Researcher: The target is the Fe-S cluster assembly protein HesB from Actinomadura: MLTLTDDAVTAISAMIAKPELPPRSGLRIAPREDDPESFFLILTSDPAPDDHVIDENGARIFLEPRAAKALADKSLHVRADGGGAIAFTLT

The starting binder is a nanobody, numbered sequentially along its chain: QVQLVESGGGVVQPGRSLRLSCAASGSFRYSNAVGWYRQAPGKQRELVASIRNVGGRTNYADSVKGRFTISRDNSKNTMYLQMNSLKPEDTAVYYCYADAWELRRGGPSEEIYYWGQGTQVTVSS

A model of the two together, with the target as the first chain:
Amino acid sequence: MLTLTDDAVTAISAMIAKPELPPRSGLRIAPREDDPESFFLILTSDPAPDDHVIDENGARIFLEPRAAKALADKSLHVRADGGGAIAFTLT
Amino acid sequence: QVQLVESGGGVVQPGRSLRLSCAASGSFRYSNAVGWYRQAPGKQRELVASIRNVGGRTNYADSVKGRFTISRDNSKNTMYLQMNSLKPEDTAVYYCYADAWELRRGGPSEEIYYWGQGTQVTVSS
């Protein structure tokens, strides 16, 4: 199963807890069809029917099934630079 | 994946209005933001308006604030740009776009953009 670092849990939970967002919002990861080494990562209001759902202390991730398999041994990191820019990485 | 088709462009006189439409294959709710860029001849492509898919926050270029309004209808996978009080400087090809973060192994995420073909808007007497 994809794991989240502590920084990722903190950043993602804060991102999706904003009051203007739907209550079940999360980050969806799905494979890019034209580049199998790449994944889309988007904010969305609900998971797709077949998505794997990770919820760690309010950090919600929705994994398209192929992404769930491909990322099973990875960790998702989040860094926030000064000024609020957010970057995601996989290790 | 999202594919985008613009419509509603044309030739109008100054002070008139146009409404642009952007239809998507796929769902707008699977992109982070959607919106419009424009490119006039000899100039760089510039942001006109955007709306976040979740939360609905809008952003406008200073040159169009108060005149243009972006909206969307997720049930129809369609986004609109209402363009009022058009001026000759609004003449450009207008492109709708959708973005997402691209997540790769071994590097930071990057924004990736999907673009429509463009629709011409010409404001001329």

Modeller: All structures and effects on binding here come from computer prediction, not laboratory measurement.

Researcher: Would you expect W101M+E102L, in CDR3, to help the binder engage the target?

Modeller: Yes, it should help, and it becomes the incumbent. Met101 keeps tryptophan's backbone hydrogen bond and packing with target Leu41, though not its Phe88 contact. Glu102 formed a salt bridge with target Arg32 but sat near the like-charged Asp35; Leu102 instead packs on Arg32 and Phe40. Trading that charge for nonpolar contact may help, but neither swap is tested alone.

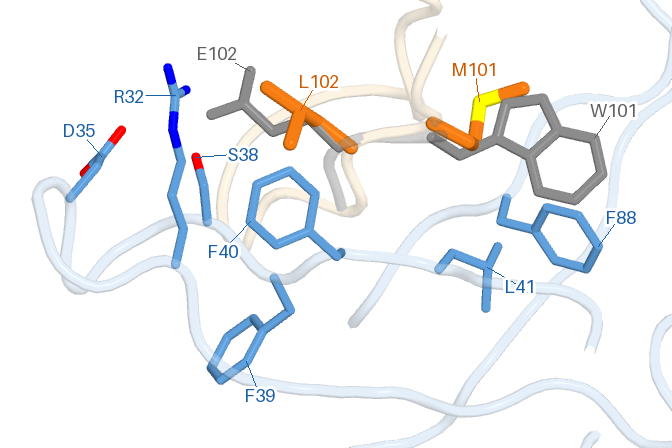
W101M+E102L, with old side chains gray, new ones orange, and target residues including Arg32, Phe40 and Leu41 blue. In every panel, a dashed line is a polar contact in that particular model; the text counts only contacts that most of the models share.

Researcher: Does the CDR1 variant S31G outperform the incumbent?

Modeller: No, it is predicted to underperform. Either residue only grazes target Ile42, but neighboring Tyr30 loses its packing on target Phe40 and Ile42. Glycine's flexibility may loosen the loop.

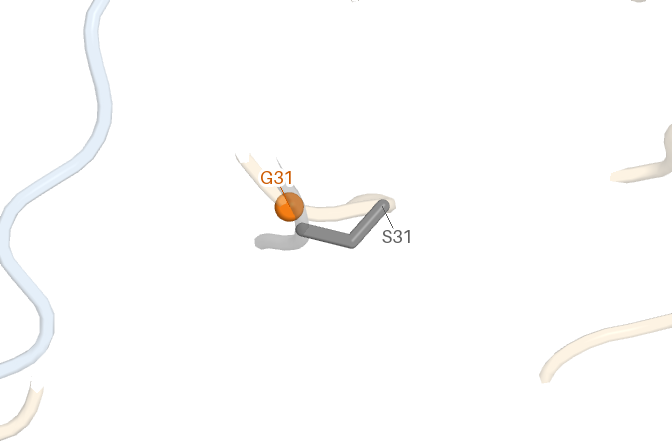
S31G, with no target residue near enough to draw.

Researcher: Imagine A100V+R104K in CDR3. How would affinity compare?

Modeller: Predicted affinity is higher, so both swaps carry forward. Valine rests on target Phe40 as alanine did, perhaps filling the space better, while lysine stays as peripheral as arginine. Binder Arg105 trades a salt bridge with target Glu37 for a hydrogen bond to Pro36's backbone and packing on Phe39. Credit can't be divided.

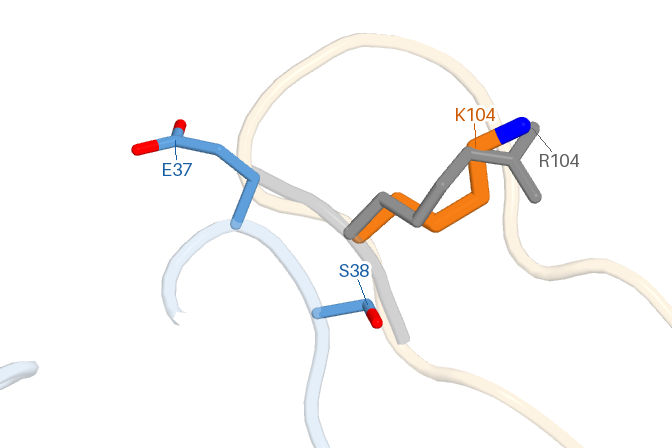
R104K beside target Glu37 and Ser38.

Researcher: Is R57Q+L103P a weaker or stronger partner?

Modeller: Much weaker, the prediction suggests, with no reliable placement on the target. Arg57 in CDR2 only brushed target Glu20. Leu103 in CDR3 nestled among target Ile29, Leu41, Leu76, Phe88 and Leu90, and its backbone hydrogen-bonded to Phe39. Proline lacks both that reach and a backbone NH, making it the likelier cause.

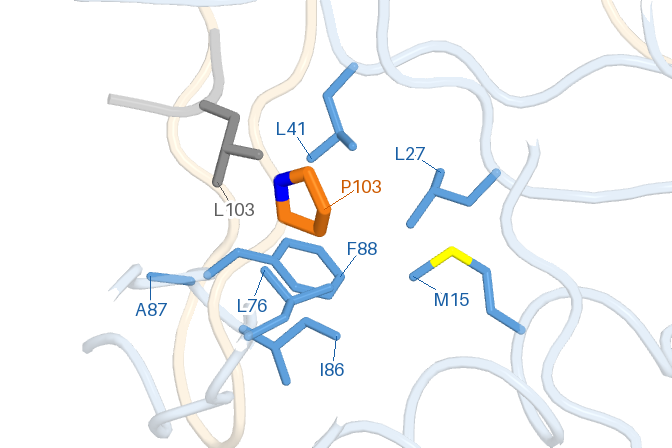
L103P laid onto the earlier design's pose, with target residues including Leu41, Leu76 and Phe88.

Researcher: Does G107R+Y114T, in CDR3, bind more tightly or more loosely?

Modeller: More loosely, as modelled. Arg107 skims target Phe88 and Thr89 just as glycine did, while Thr114 loses tyrosine's faint touch on target Arg32. Binder Leu103 slips from target Ile29 and Leu76, but these changes don't establish a cause.

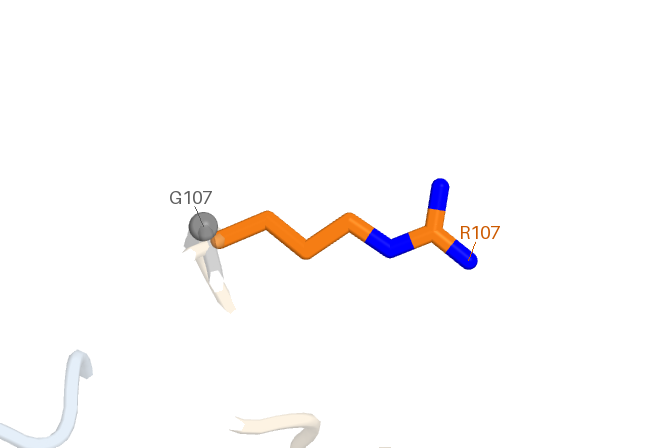
G107R, with no target residue close enough to show.

Researcher: True or false: S31L+G107N would boost affinity.

Modeller: False; computed affinity falls sharply. Position 31 still hardly reaches target Ile42, and 107 hardly reaches Phe88 and Thr89. Binder Tyr30 leaves target Phe40, as it did with S31G, hinting that Ser31 supports CDR1's shape. The swapped residues' own contacts don't explain so large a drop.

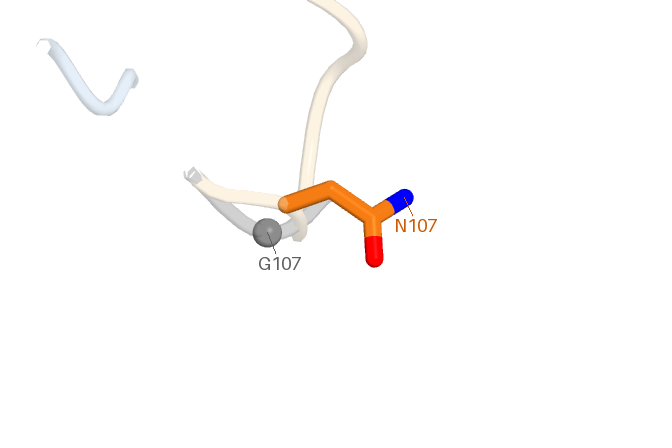
G107N, without any target residue in drawing range.

Researcher: Should Y30F+L103P help engagement?

Modeller: No, it should hinder it badly, and no dependable pose emerges. Tyr30 lay against target Phe40, and phenylalanine removes only its hydroxyl. Proline again replaces the leucine that filled the target's hydrophobic pocket. Two collapses sharing L103P point toward it, without isolating it.

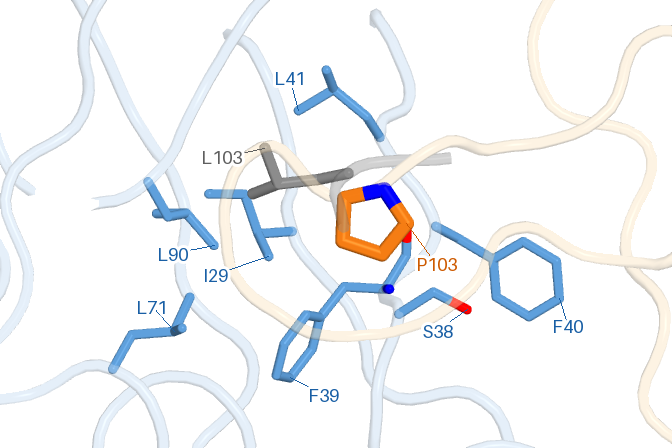
L103P overlaid on the earlier design's pose, among target residues including Ile29, Phe39 and Leu90.

Researcher: Does S109W, in CDR3, beat the incumbent?

Modeller: No, it is predicted to fall far short. Ser109 hydrogen-bonded to target Phe88's backbone through both its own backbone and its hydroxyl. Tryptophan keeps the backbone pairing and adds packing on target Leu41, but loses the hydroxyl's bond. A small polar group seems to suit this strand edge better than a bulky ring.

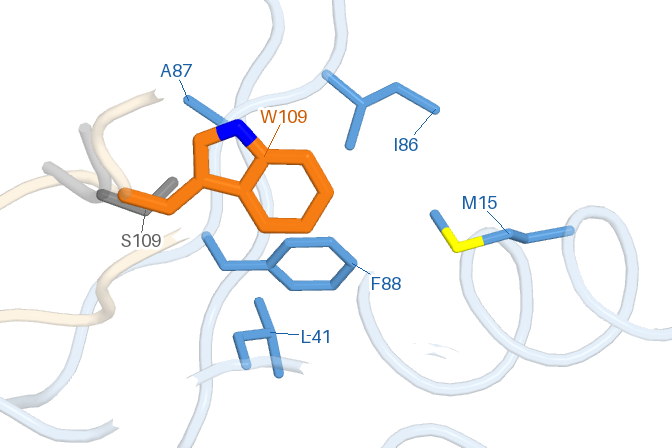
S109W near target Leu41, Ala87 and Phe88.

Researcher: How would affinity compare with only V54E changed, in CDR2?

Modeller: It is expected to be lower. Valine packed on target Leu21, Pro22, Leu43, Thr44 and Ser45. Glutamate gains hydrogen bonds to Ser45 but loses Leu21. Those bonds probably don't repay the cost of stripping water from a charge in a partly nonpolar site.

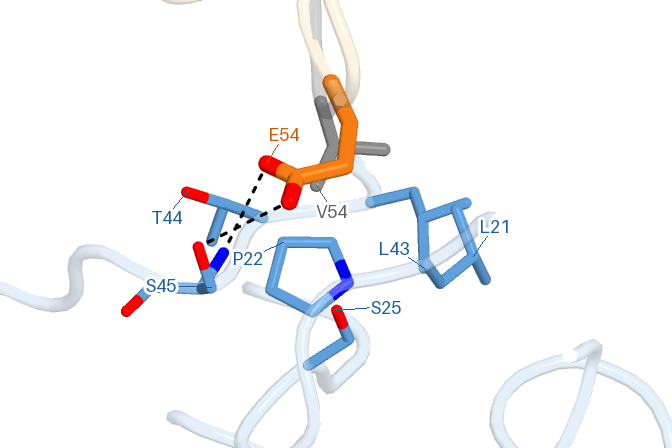
V54E with target residues including Leu21, Leu43 and Ser45.

Researcher: Is M101L, in CDR3, weaker or stronger?

Modeller: Apparently neither in the prediction, so Met101 stays. Leucine keeps the backbone bond and packing with target Leu41 and also reaches Phe88. Either of these similarly sized hydrophobic side chains seems adequate.

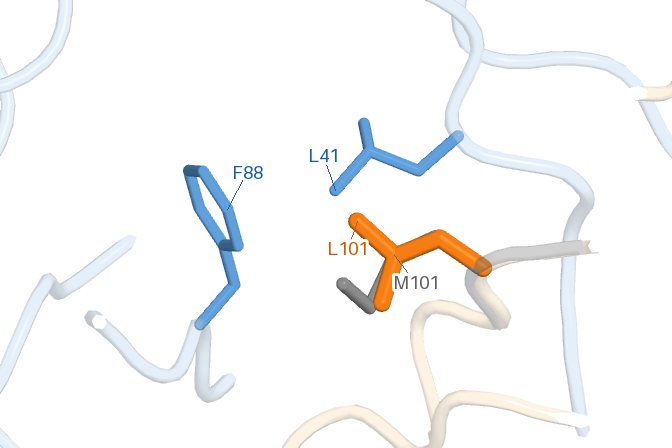
M101L beside target Leu41 and Phe88.

Researcher: Does R29G+N53D tighten or loosen binding?

Modeller: It is predicted to loosen it greatly, and the pose shifts. Position 29 in CDR1 has only marginal contact before and after. In CDR2, Asn53 hydrogen-bonded to target Leu43's backbone, whereas Asp53 merely grazes Lys18. Binder Asn32 also loses its bonds to target Leu41 and Leu43. Aspartate lacks asparagine's hydrogen-bond donor, which may matter, though glycine could also unsettle CDR1.

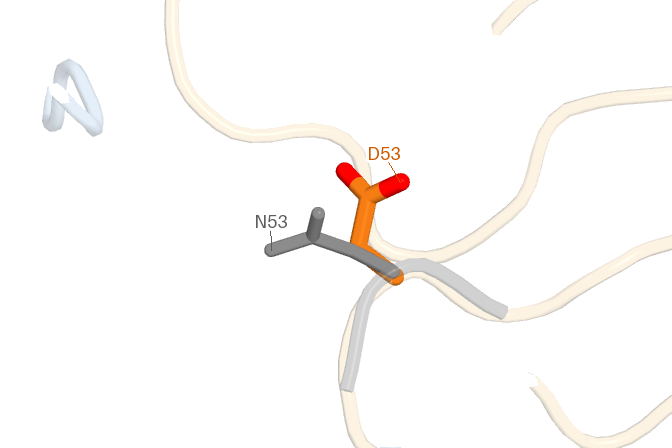
N53D, with the old binder laid onto the new pose and no target residue near enough to draw.

Researcher: True or false: M101P+R105V, in CDR3, raises affinity.

Modeller: False; modelled affinity drops steeply. Pro101 retains a backbone bond to target Leu41 but loses methionine's packing there. Val105 keeps the backbone pairing with target Glu37 and reaches Leu90, yet gives up arginine's bond to Pro36 and packing on Glu37 and Phe39. Either loss could contribute.

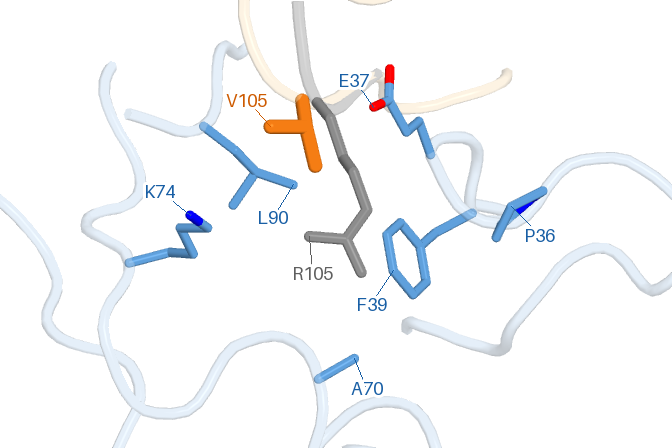
R105V with target residues including Pro36, Glu37, Phe39 and Leu90.

Researcher: Would you expect N32F+R105V to help?

Modeller: No, it should hinder engagement severely. In CDR1, Asn32 hydrogen-bonded to the backbone of target Leu41 and Leu43. Phenylalanine packs along that stretch but can't supply those bonds. Val105 again loses target Pro36 and Phe39, so blame can't be assigned to either swap.

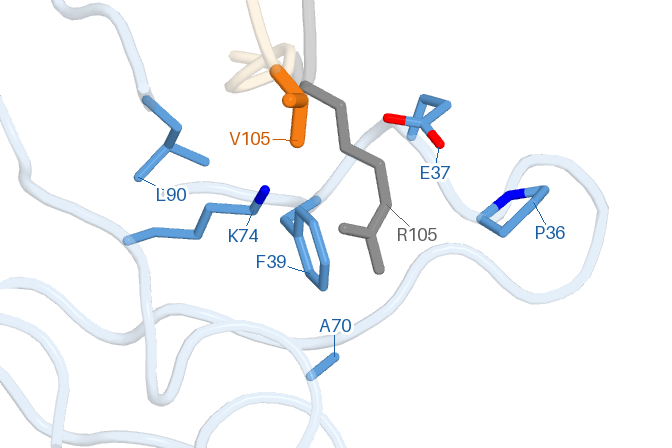
R105V near target Glu37, Phe39 and Leu90, among others.

Researcher: Does L102S+P108I, in CDR3, outperform the incumbent?

Modeller: No, it underperforms in the prediction. Ser102 hydrogen-bonds to target Arg32 but abandons leucine's packing on Arg32 and Phe40. Ile108 keeps proline's contact with target Arg79 and adds Ala87 and Thr89. Lost cover over Phe40, or lost proline rigidity, may outweigh those additions.

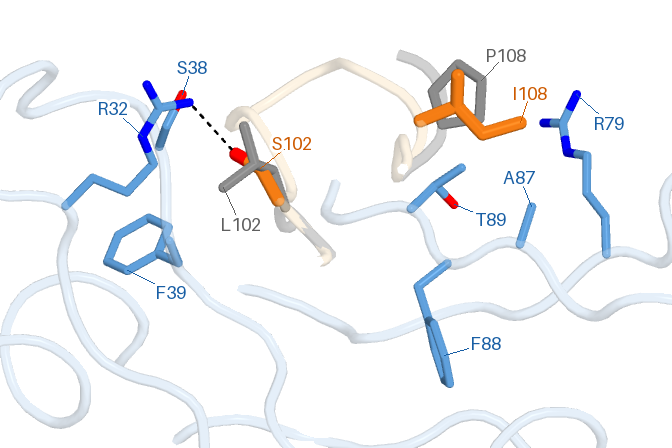
L102S+P108I with target residues including Arg32, Arg79, Ala87 and Thr89.

Researcher: Imagine M101L+G107Q. How would affinity compare?

Modeller: Predicted affinity is roughly unchanged, and the incumbent stays. Leu101 again adds target Phe88, while Gln107 remains at the fringe, so glycine seems dispensable there. Binder Leu103 loses target Ile29 and Leu76 here too, which cautions against blaming earlier drops on those contacts alone.

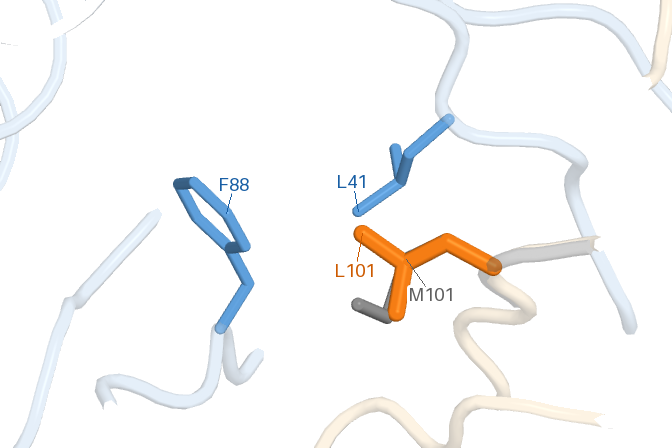
M101L next to target Leu41 and Phe88.

Researcher: Is R57I, in CDR2, a weaker or stronger partner?

Modeller: Stronger, the prediction indicates, and it becomes the incumbent. Arginine hardly engaged target Glu20 despite their opposite charges, whereas isoleucine packs against it. A compact side chain may settle there more readily than a long, mobile one, even though binder Val54 loses target Pro22 and Ser45.

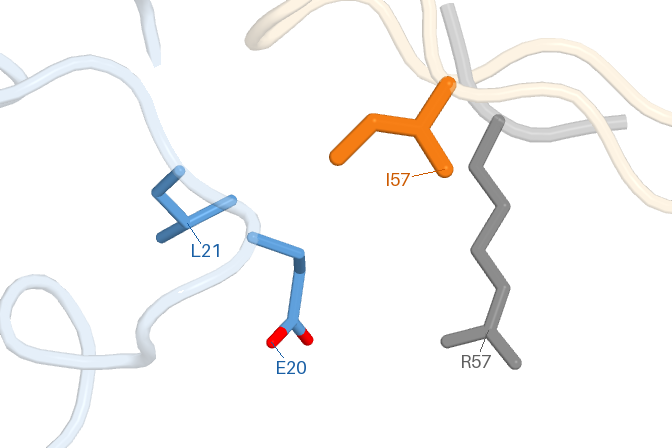
R57I beside target Glu20 and Leu21.

Researcher: Does I57L+S109R bind more tightly or more loosely?

Modeller: Far more loosely, as computed. Leu57 packs on target Glu20 as isoleucine did. Arg109 keeps the backbone pairing with target Phe88 and bonds to Ile86's backbone, but loses serine's side-chain bond and packing with Phe88. That echoes S109W, making position 109 the likelier cause.

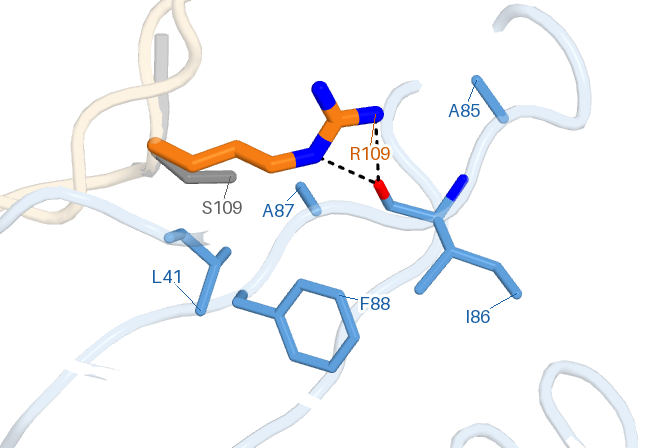
S109R with target residues including Ile86 and Phe88.

Researcher: True or false: R105M+S109D would boost affinity.

Modeller: False; expected affinity goes down. Met105 removes a positive charge near target Lys74 and packs more widely, reaching Leu71 and Leu90, but loses the bond to Pro36. Asp109 preserves serine's kinds of contact with target Phe88 and adds Ala87. The lost bond or aspartate's charge could be responsible, but the contacts don't settle it.

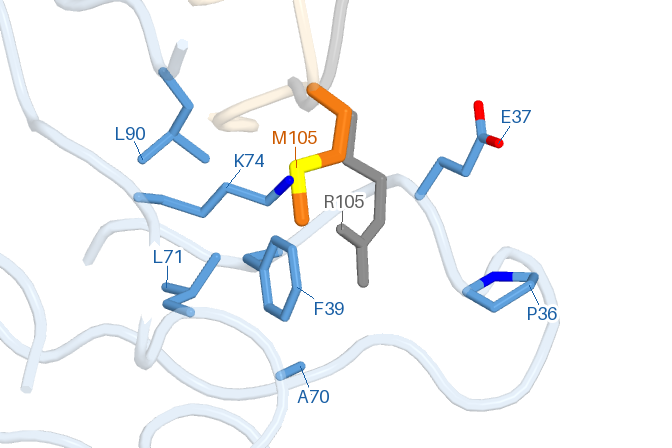
R105M among target residues including Pro36, Phe39, Leu71 and Lys74.

Researcher: Should L102P, in CDR3, help engagement?

Modeller: No, it should hinder it greatly, leaving no trustworthy pose. Leucine covered target Arg32 and Phe40, between binder residues 101 and 103, whose backbones pair with the target's strand. Proline probably both removes that packing and distorts the pairing.

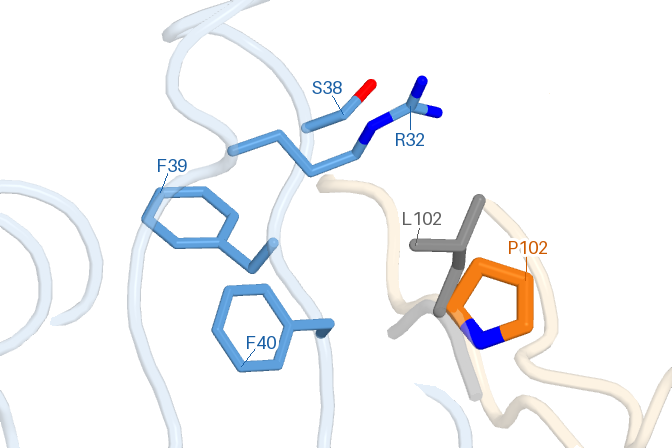
L102P with target Arg32, Ser38, Phe39 and Phe40.

Researcher: Which design is best overall?

Modeller: The one carrying R57I+A100V+W101M+E102L+R104K. It is predicted to bind far better than the start, with a confidently modelled interface.

Its sequence is: QVQLVESGGGVVQPGRSLRLSCAASGSFRYSNAVGWYRQAPGKQRELVASIRNVGGITNYADSVKGRFTISRDNSKNTMYLQMNSLKPEDTAVYYCYADVMLLKRGGPSEEIYYWGQGTQVTVSS

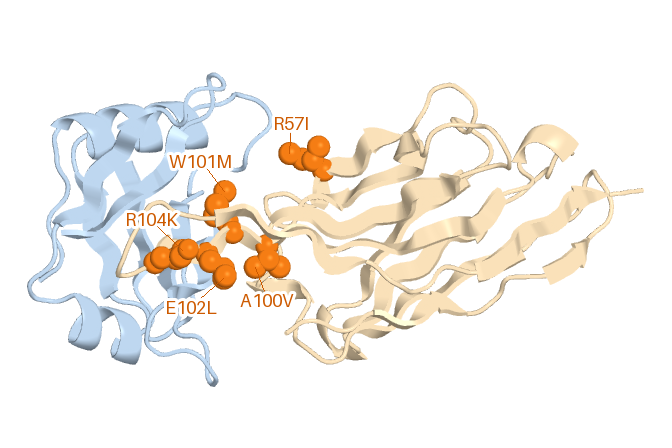
The final complex, with the target pale blue, the binder pale orange and side chains that differ from the start as orange spheres.

Researcher: What does this target want from a binder?

Modeller: The predictions favor a CDR3 that pairs backbone to backbone with target Glu37, Phe39, Leu41 and Phe88, supported by hydrophobic side chains. On the binder, that means valine at 100 and leucine at 102 over target Phe40, methionine or leucine at 101, and Leu103 in the pocket formed by target Ile29, Leu76, Phe88 and Leu90. They favor keeping binder Arg105 and Pro108, though neither is changed alone, and a small hydrogen-bonding serine at 109.

In the binder's other loops, they favor Tyr30 against target Phe40, serine at 31, and Asn32 and Asn53 bonding to the target's backbone. Nonpolar Val54 suits the patch around target Leu21 and Leu43, while Ile57 packs on Glu20 and binder Arg52 forms a salt bridge with it.

They disfavor proline at binder positions 101 to 103, most clearly 102, along with glycine at 31, glutamate at 54, and bulk at 109, particularly where new packing comes at the cost of a hydrogen bond to the target's backbone.